Target, the bacterial septation protein SpoVG: MQITEVKVLPVNGDERLKAFVSIKLDACFVVRDMKIIQGNNGLFVAMPAKKMKDGTYRDLIHPLDQQTREMVEGLVLDEYKKVTSENVKKFSVVEGTQSKHVATV

Starting binder, a 115-residue nanobody: QVQLVESGGGLVQAGGSLRLSCAASGFNISGQSMYWYRQAPGKEREWVAAILTTGGSIEYADSVKGRFTISRDNAKNTVYLQMNSLKPEDTAVYYCYVHGDDDYWGQGTQVTVSA

Here is the predicted structure of the unmutated complex.
Amino acid sequence: MQITEVKVLPVNGDERLKAFVSIKLDACFVVRDMKIIQGNNGLFVAMPAKKMKDGTYRDLIHPLDQQTREMVEGLVLDEYKKVTSENVKKFSVVEGTQSKHVATV
Amino acid sequence: QVQLVESGGGLVQAGGSLRLSCAASGFNISGQSMYWYRQAPGKEREWVAAILTTGGSIEYADSVKGRFTISRDNAKNTVYLQMNSLKPEDTAVYYCYVHGDDDYWGQGTQVTVSA
């Protein structure tokens, strides 16, 4: 099983909910409505879940082993860092060292 | 061709109510999670509410919980945001958004809440 795409939609201005996430598996299956949550010990990835009548949450889609969970979480959190820390989209064609194709000017 | 068109914005006094609509075309909203964002002048765009496909979940930003209600009408392919007990700090352009295969934003609708 390969994660072939990670999409992160950041949530600004909330202390707990940091992003909504979707992933594609083997380019043919999508998992929607994952979340990045600020926990007490750092960020974690919450799986798509249903709130039950008793107030508890039941995951609808989740990894079956720890290795898979860590791989998914790692890829998602890495994409979150990229999206939130690389907000500067403007390229300077003069100052680029590796962006010569972008510097077609 | 995907398009999102917001409507229902306007000027309202504090404590008042407005209902925003987001009409979608080029895709079926019943299969998609739909979002409201807003942007006040000089501030970053911030998330307001979401209506998710998985488990039928509805989520709100803390600043609007208990005052705003997101809903959808799949037959009309439209998402709504009912805004009650409006405050001056709710003044912003409100955007509808779909996050899926491609990212699509509406053009926005202005909401102005006077004291």

The site lay mostly on the target's strands. It had a hydrophobic patch (L9, V11, L17, F20) bordered by charged residues (K7, K24, R32, D33, K35), and the nanobody met it with all three CDRs and part of its framework. Numbering runs sequentially along each chain and follows no antibody scheme. All structures and binding outcomes here were computed, not measured. Each mutant was made from and compared with the template, meaning the best design up to that point.

Bearing G100L in CDR3, the binder was predicted to bind about as strongly as before. The glycine had only grazed the target's K7 and R32, and the leucine found no lasting partner. The pose shifted, so binder E59 gained packing on target F20 while framework Y37 and R45 lost contacts along target L9, P10 and N12. The swap was not kept.

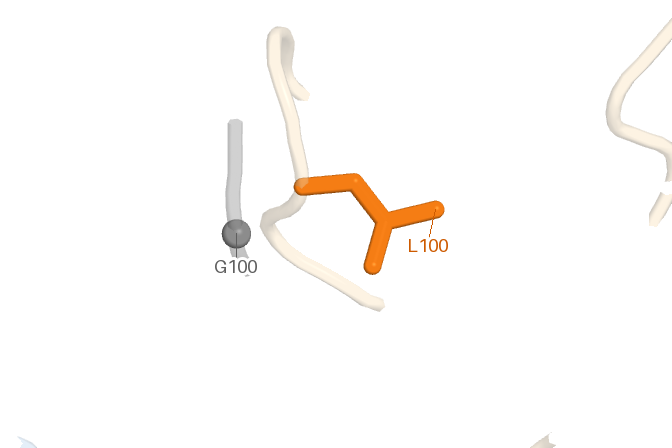
G100L, with the old binder laid onto the new pose and no target residue near enough to draw; close-ups show the old side chain in gray, the new one in orange and target residues in blue. Only one of the repeated predictions is pictured each time, with dashes for its possible hydrogen bonds; the text goes by what most predictions agree on, which may be fewer bonds.

With Q32E and Y35W in CDR1 and L52R in CDR2, the predicted association deteriorated sharply. Binder Q32 had only brushed target R32, but Y35 had packed on target L9 and F20, and L52 on F20 and D33. The mutant had no reliable pose. Two residues covering F20 had changed at once, which may have mattered, though no single swap could be blamed.

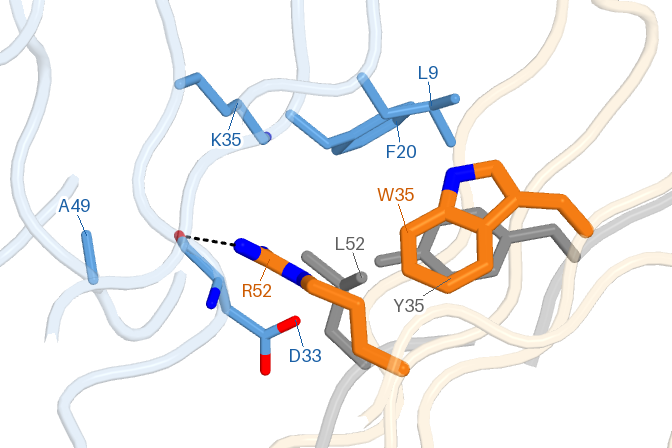
L52R and Y35W, with target L9, F20, D33, K35 and A49.

Modeled on its own, L52H appeared to impair binding. The binder's leucine had rested against target F20 and D33, and with histidine the complex could not be placed with confidence. A rigid, polar ring may have been a poor fit for that spot.

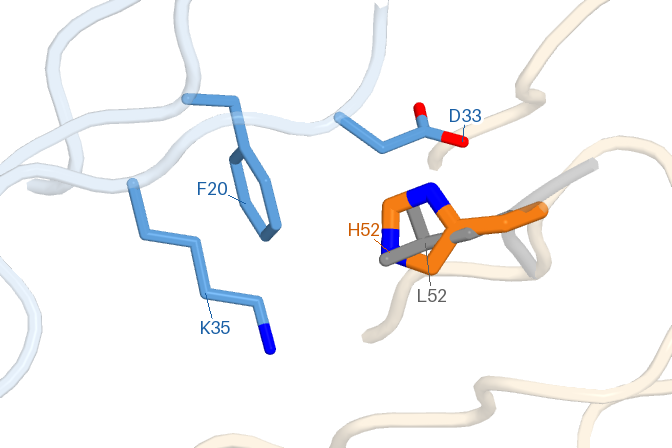
L52H laid onto the earlier pose, with target F20, D33 and K35.

In the presence of L52N, predicted binding was diminished, again without a dependable pose. Asparagine is close to leucine in size, so bulk was an unlikely cause. More plausibly, it gave up hydrophobic contact with target F20 and offered nothing in return.

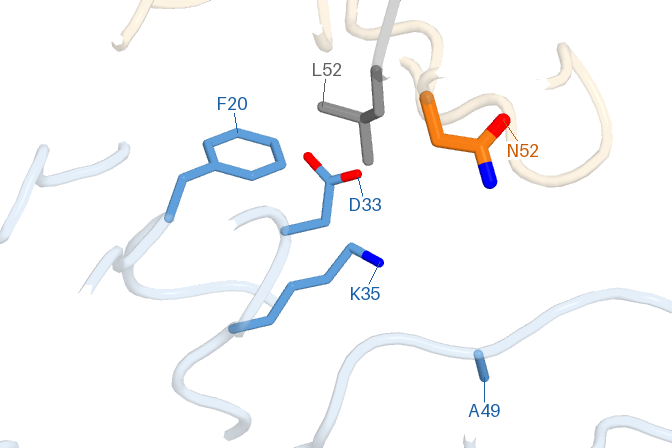
L52N, with target F20, D33, K35 and A49.

As a result of E59Q in CDR2, together with D101N and D102E in CDR3, predicted affinity dropped. Binder E59 had formed a salt bridge with target K35. D101 had formed another with K24, along with a backbone hydrogen bond to K7, which D102 only skimmed. Neutralizing two acids that faced lysines was a reasonable suspect, but the swaps came together and left no trustworthy pose to inspect.

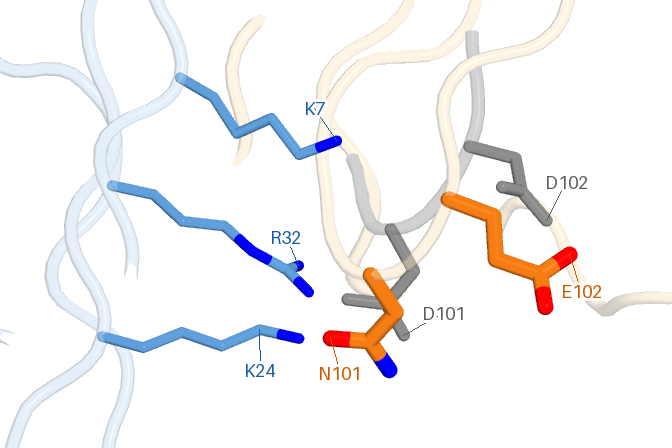
D101N and D102E, with target K7, K24 and R32.

The Y35W single mutant was predicted to bind more weakly. The binder's tyrosine had lain on target L9 and F20, and the tryptophan version did not settle convincingly on the target. Keeping an aromatic ring was not enough, perhaps because the larger indole did not fit.

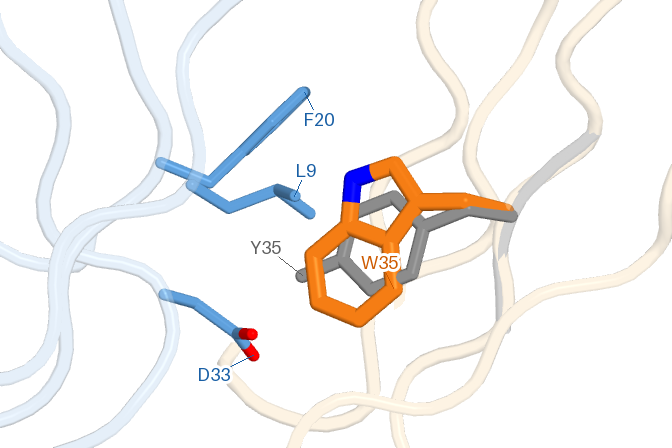
Y35W laid onto the earlier pose, with target L9, F20 and D33.

Bearing T54W in CDR2, the binder was expected to bind less strongly. The threonine had hydrogen-bonded to target D33 through both backbone and side chain, and had packed on D33 and P48. No credible pose emerged for tryptophan, which lacks the hydroxyl and probably crowded a close polar contact.

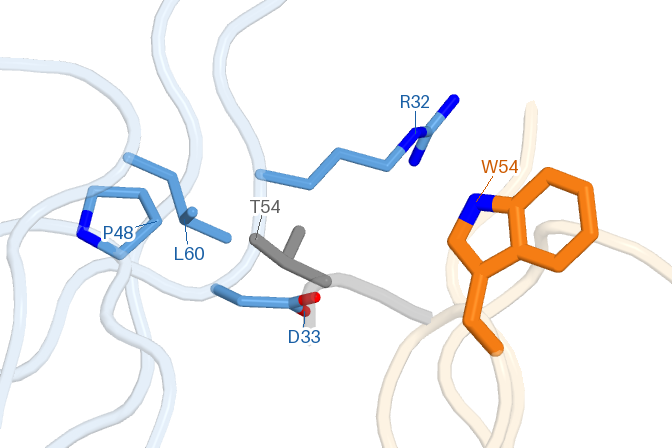
T54W laid onto the earlier pose, with target R32, D33, P48 and L60.

With Q32E in CDR1, S57E in CDR2 and Y97K at the base of CDR3, the modeled association improved. Binder E32 turned a glancing contact with target R32 into a salt bridge. E57 formed one with target K35, where serine had had no steady partner, and K97 packed on target L9 as the tyrosine had.

Elsewhere, binder G31, W47 and H99 gained hydrogen bonds to target R32, N12 and K7 respectively, while T53 lost its backbone bond to D33. Placing acids beside basic residues made chemical sense, but the credit belonged to the set. This triple mutant became the template.

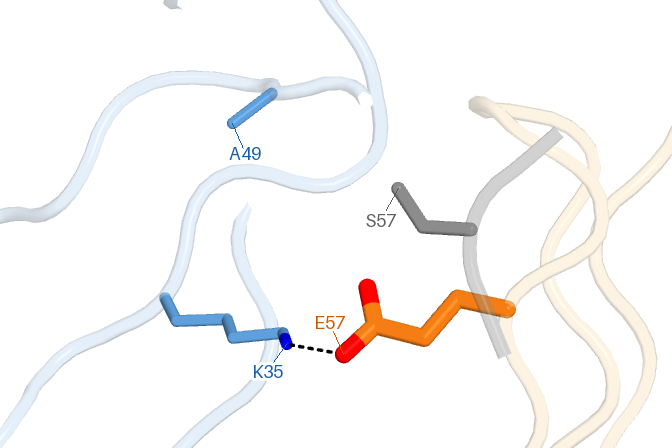
S57E, with target K35 and A49.

Modeling Y35D suggested that it severely impaired binding, and the pose became uncertain. A short, charged side chain had replaced the ring covering target L9 and F20. Taken with the tryptophan result, this implied that the position needed a hydrophobic surface of about tyrosine's size.

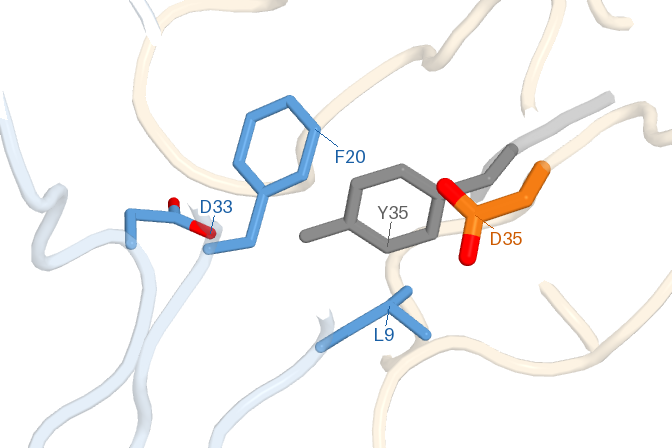
Y35D, with target L9, F20 and D33.

In the presence of H99F in CDR3, predicted binding was enhanced. The histidine had packed on target K7, V8 and L9 and hydrogen-bonded to the K7 backbone. Phenylalanine gave up that bond but extended the packing to F20, V21 and S22. Binder W47 and D101 also lost backbone hydrogen bonds, to target N12 and K7. Broader nonpolar contact across the strands apparently outweighed these losses, and F99 joined the template.

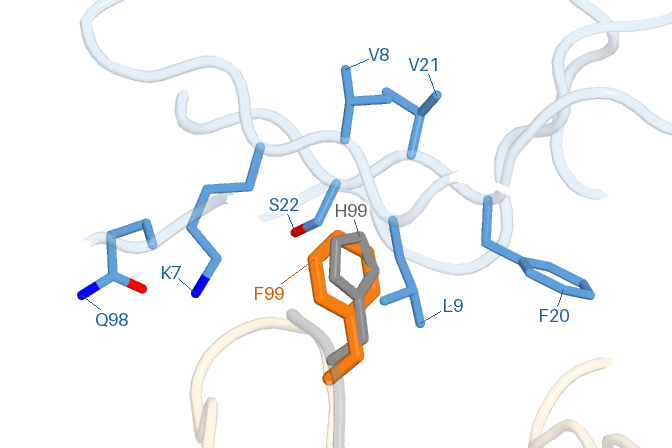
H99F, with target K7, V8, L9, F20, V21, S22 and Q98.

As a result of K97R, computed affinity fell. The binder's lysine had packed on target L9, whereas arginine hardly reached it. Binder Y37 lost its hold on L9 and P10, and F99 its packing on V8, and new contacts from E59 and D62 did not compensate. The charge was unchanged, so the broad guanidinium group may have sat less well beside L9 than a slim lysine or a tyrosine ring.

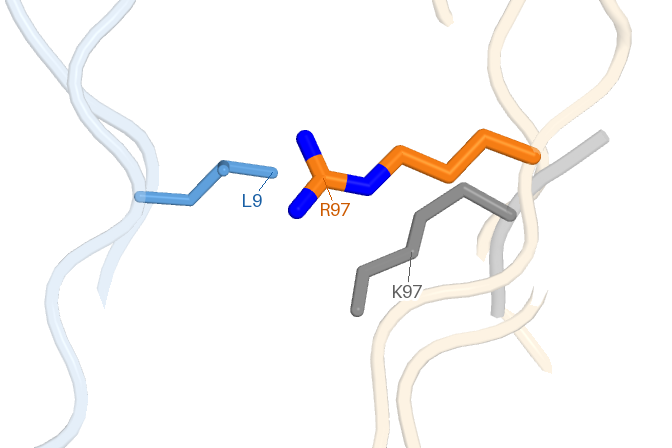
K97R, with target L9.

All told, the E57Y mutant was predicted to bind much like the template, which stayed as it was. The binder lost a salt bridge to target K35, and its new tyrosine packed on the target's own Y57. Either the two contacts were worth about the same, or neither counted for much.

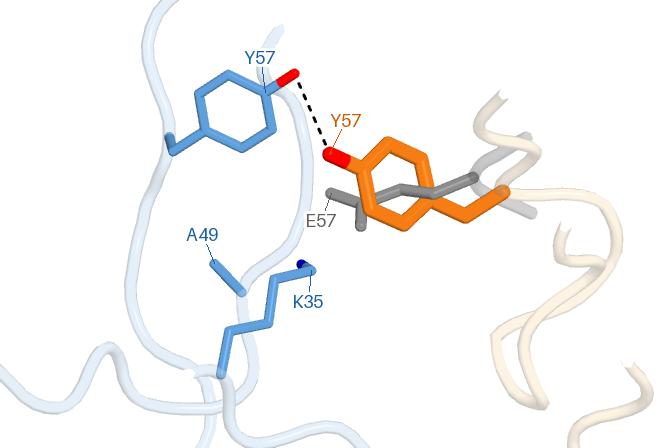
Binder E57Y, with target K35, A49 and Y57.

Bearing G100R, the binder was predicted to bind less strongly. In this template, G100 made a backbone hydrogen bond to target K7, and arginine kept it. However, binder G31 lost its bond to target R32, F99 its packing on S22, and D103 its packing on K7. Since leucine had been tolerated in the starting design, positive charge near K7 and R32 seemed a likelier problem than the loss of glycine.

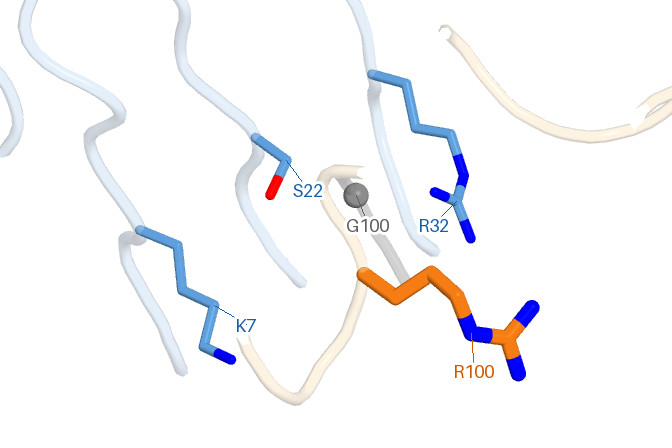
G100R, with target K7, S22 and R32.

With E59D, the predicted association improved. Both acids formed a salt bridge with target K35, so the contacts did not explain the gain. The shorter side chain might have held the charge in a better position. D59 was carried into the template.

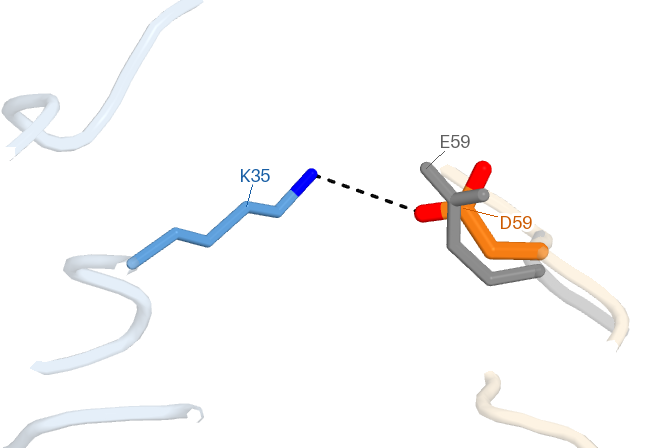
E59D, with target K35.

When F99Y was modeled, it appeared to impair binding greatly. The tyrosine still packed on target K7, V8 and L9 and added a hydrogen bond to the V8 backbone, but it no longer packed on F20, V21 or S22. Binder D101 traded its salt bridge with target K24 for one with R32, W47 lost a backbone bond to V11, and D103 lost packing on K7. Like histidine, tyrosine bonded to the backbone and made the narrower contact, suggesting that a polar group drew the ring away from its best seat.

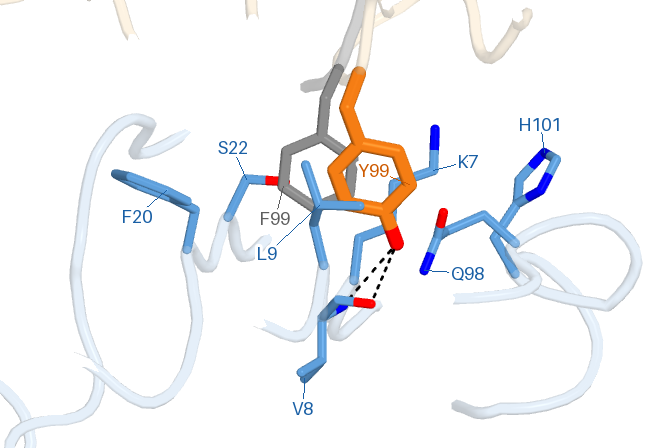
F99Y, with target K7, V8, L9, F20, S22, Q98 and H101.

In the presence of L52E, predicted binding was roughly unaffected. The glutamate lost leucine's packing on target F20 and sat against the like-charged D33, but it formed a salt bridge with K35. Binder D59 lost its own bridge to that lysine, and T54 lost packing on target L60. The new charge pair may have supplied compensation that histidine and asparagine could not, although those were tried on an earlier template. Leucine was retained.

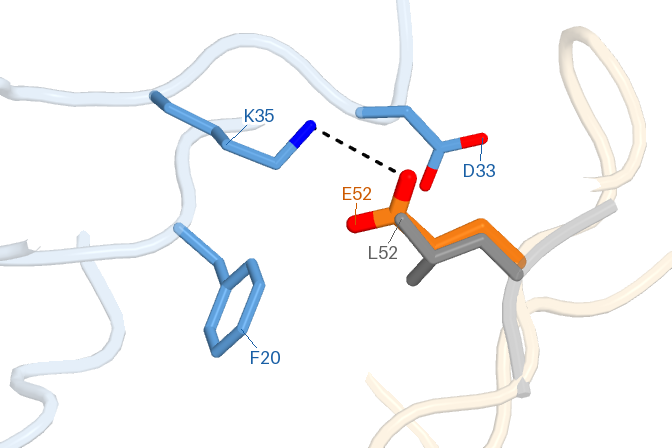
L52E, with target F20, D33 and K35.

As a result of E57Q, predicted affinity neither rose nor fell appreciably. The salt bridge to target K35 gave way to faint contacts with K35, A49 and Y57, while binder T54 and D103 lost packing on target L60 and K7. Together with the tyrosine mutant, this suggested that the bridge from position 57 was dispensable, perhaps because binder 59 also paired with K35. The template kept E57.

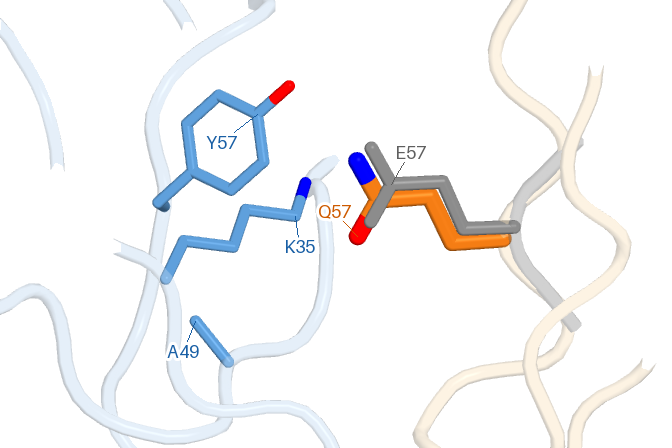
Binder E57Q, with target K35, A49 and Y57.

The best design overall carried Q32E, S57E, E59D, Y97K and H99F. It was predicted to bind far better than the starting nanobody, with moderate confidence in the modeled interface.

Its sequence: QVQLVESGGGLVQAGGSLRLSCAASGFNISGESMYWYRQAPGKEREWVAAILTTGGEIDYADSVKGRFTISRDNAKNTVYLQMNSLKPEDTAVYYCKVFGDDDYWGQGTQVTVSA

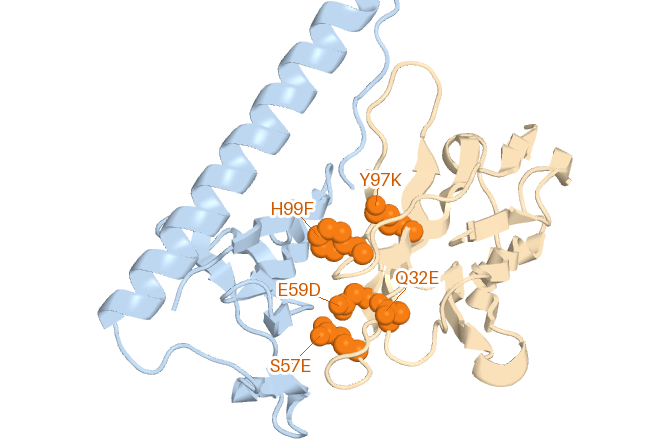
The whole final complex, with the target in pale blue, the binder in pale orange and the side chains that differ from the start as orange spheres.

For this target, the predictions favored close-fitting cover over L9, F20 and the neighboring strand residues. On the binder, that meant phenylalanine at 99, tyrosine at 35 and lysine over arginine at 97, with framework Y37 and W47 completing the contact. Position 52 worked with leucine on target F20 or glutamate reaching K35, and the small, hydrogen-bonding T54 suited target D33.

Around that patch, the favored design set acids against the target's basic residues: binder E32 against R32, D59 against K35, D101 against K24 and D103 against K7. Of those, only the preference for aspartate over glutamate at 59 was isolated, and nearby position 57 accepted acidic, neutral or aromatic side chains. The predictions argued against polar rings at 99, tryptophan at 35 or 54, aspartate at 35, histidine or asparagine at 52, and arginine at 97 or 100.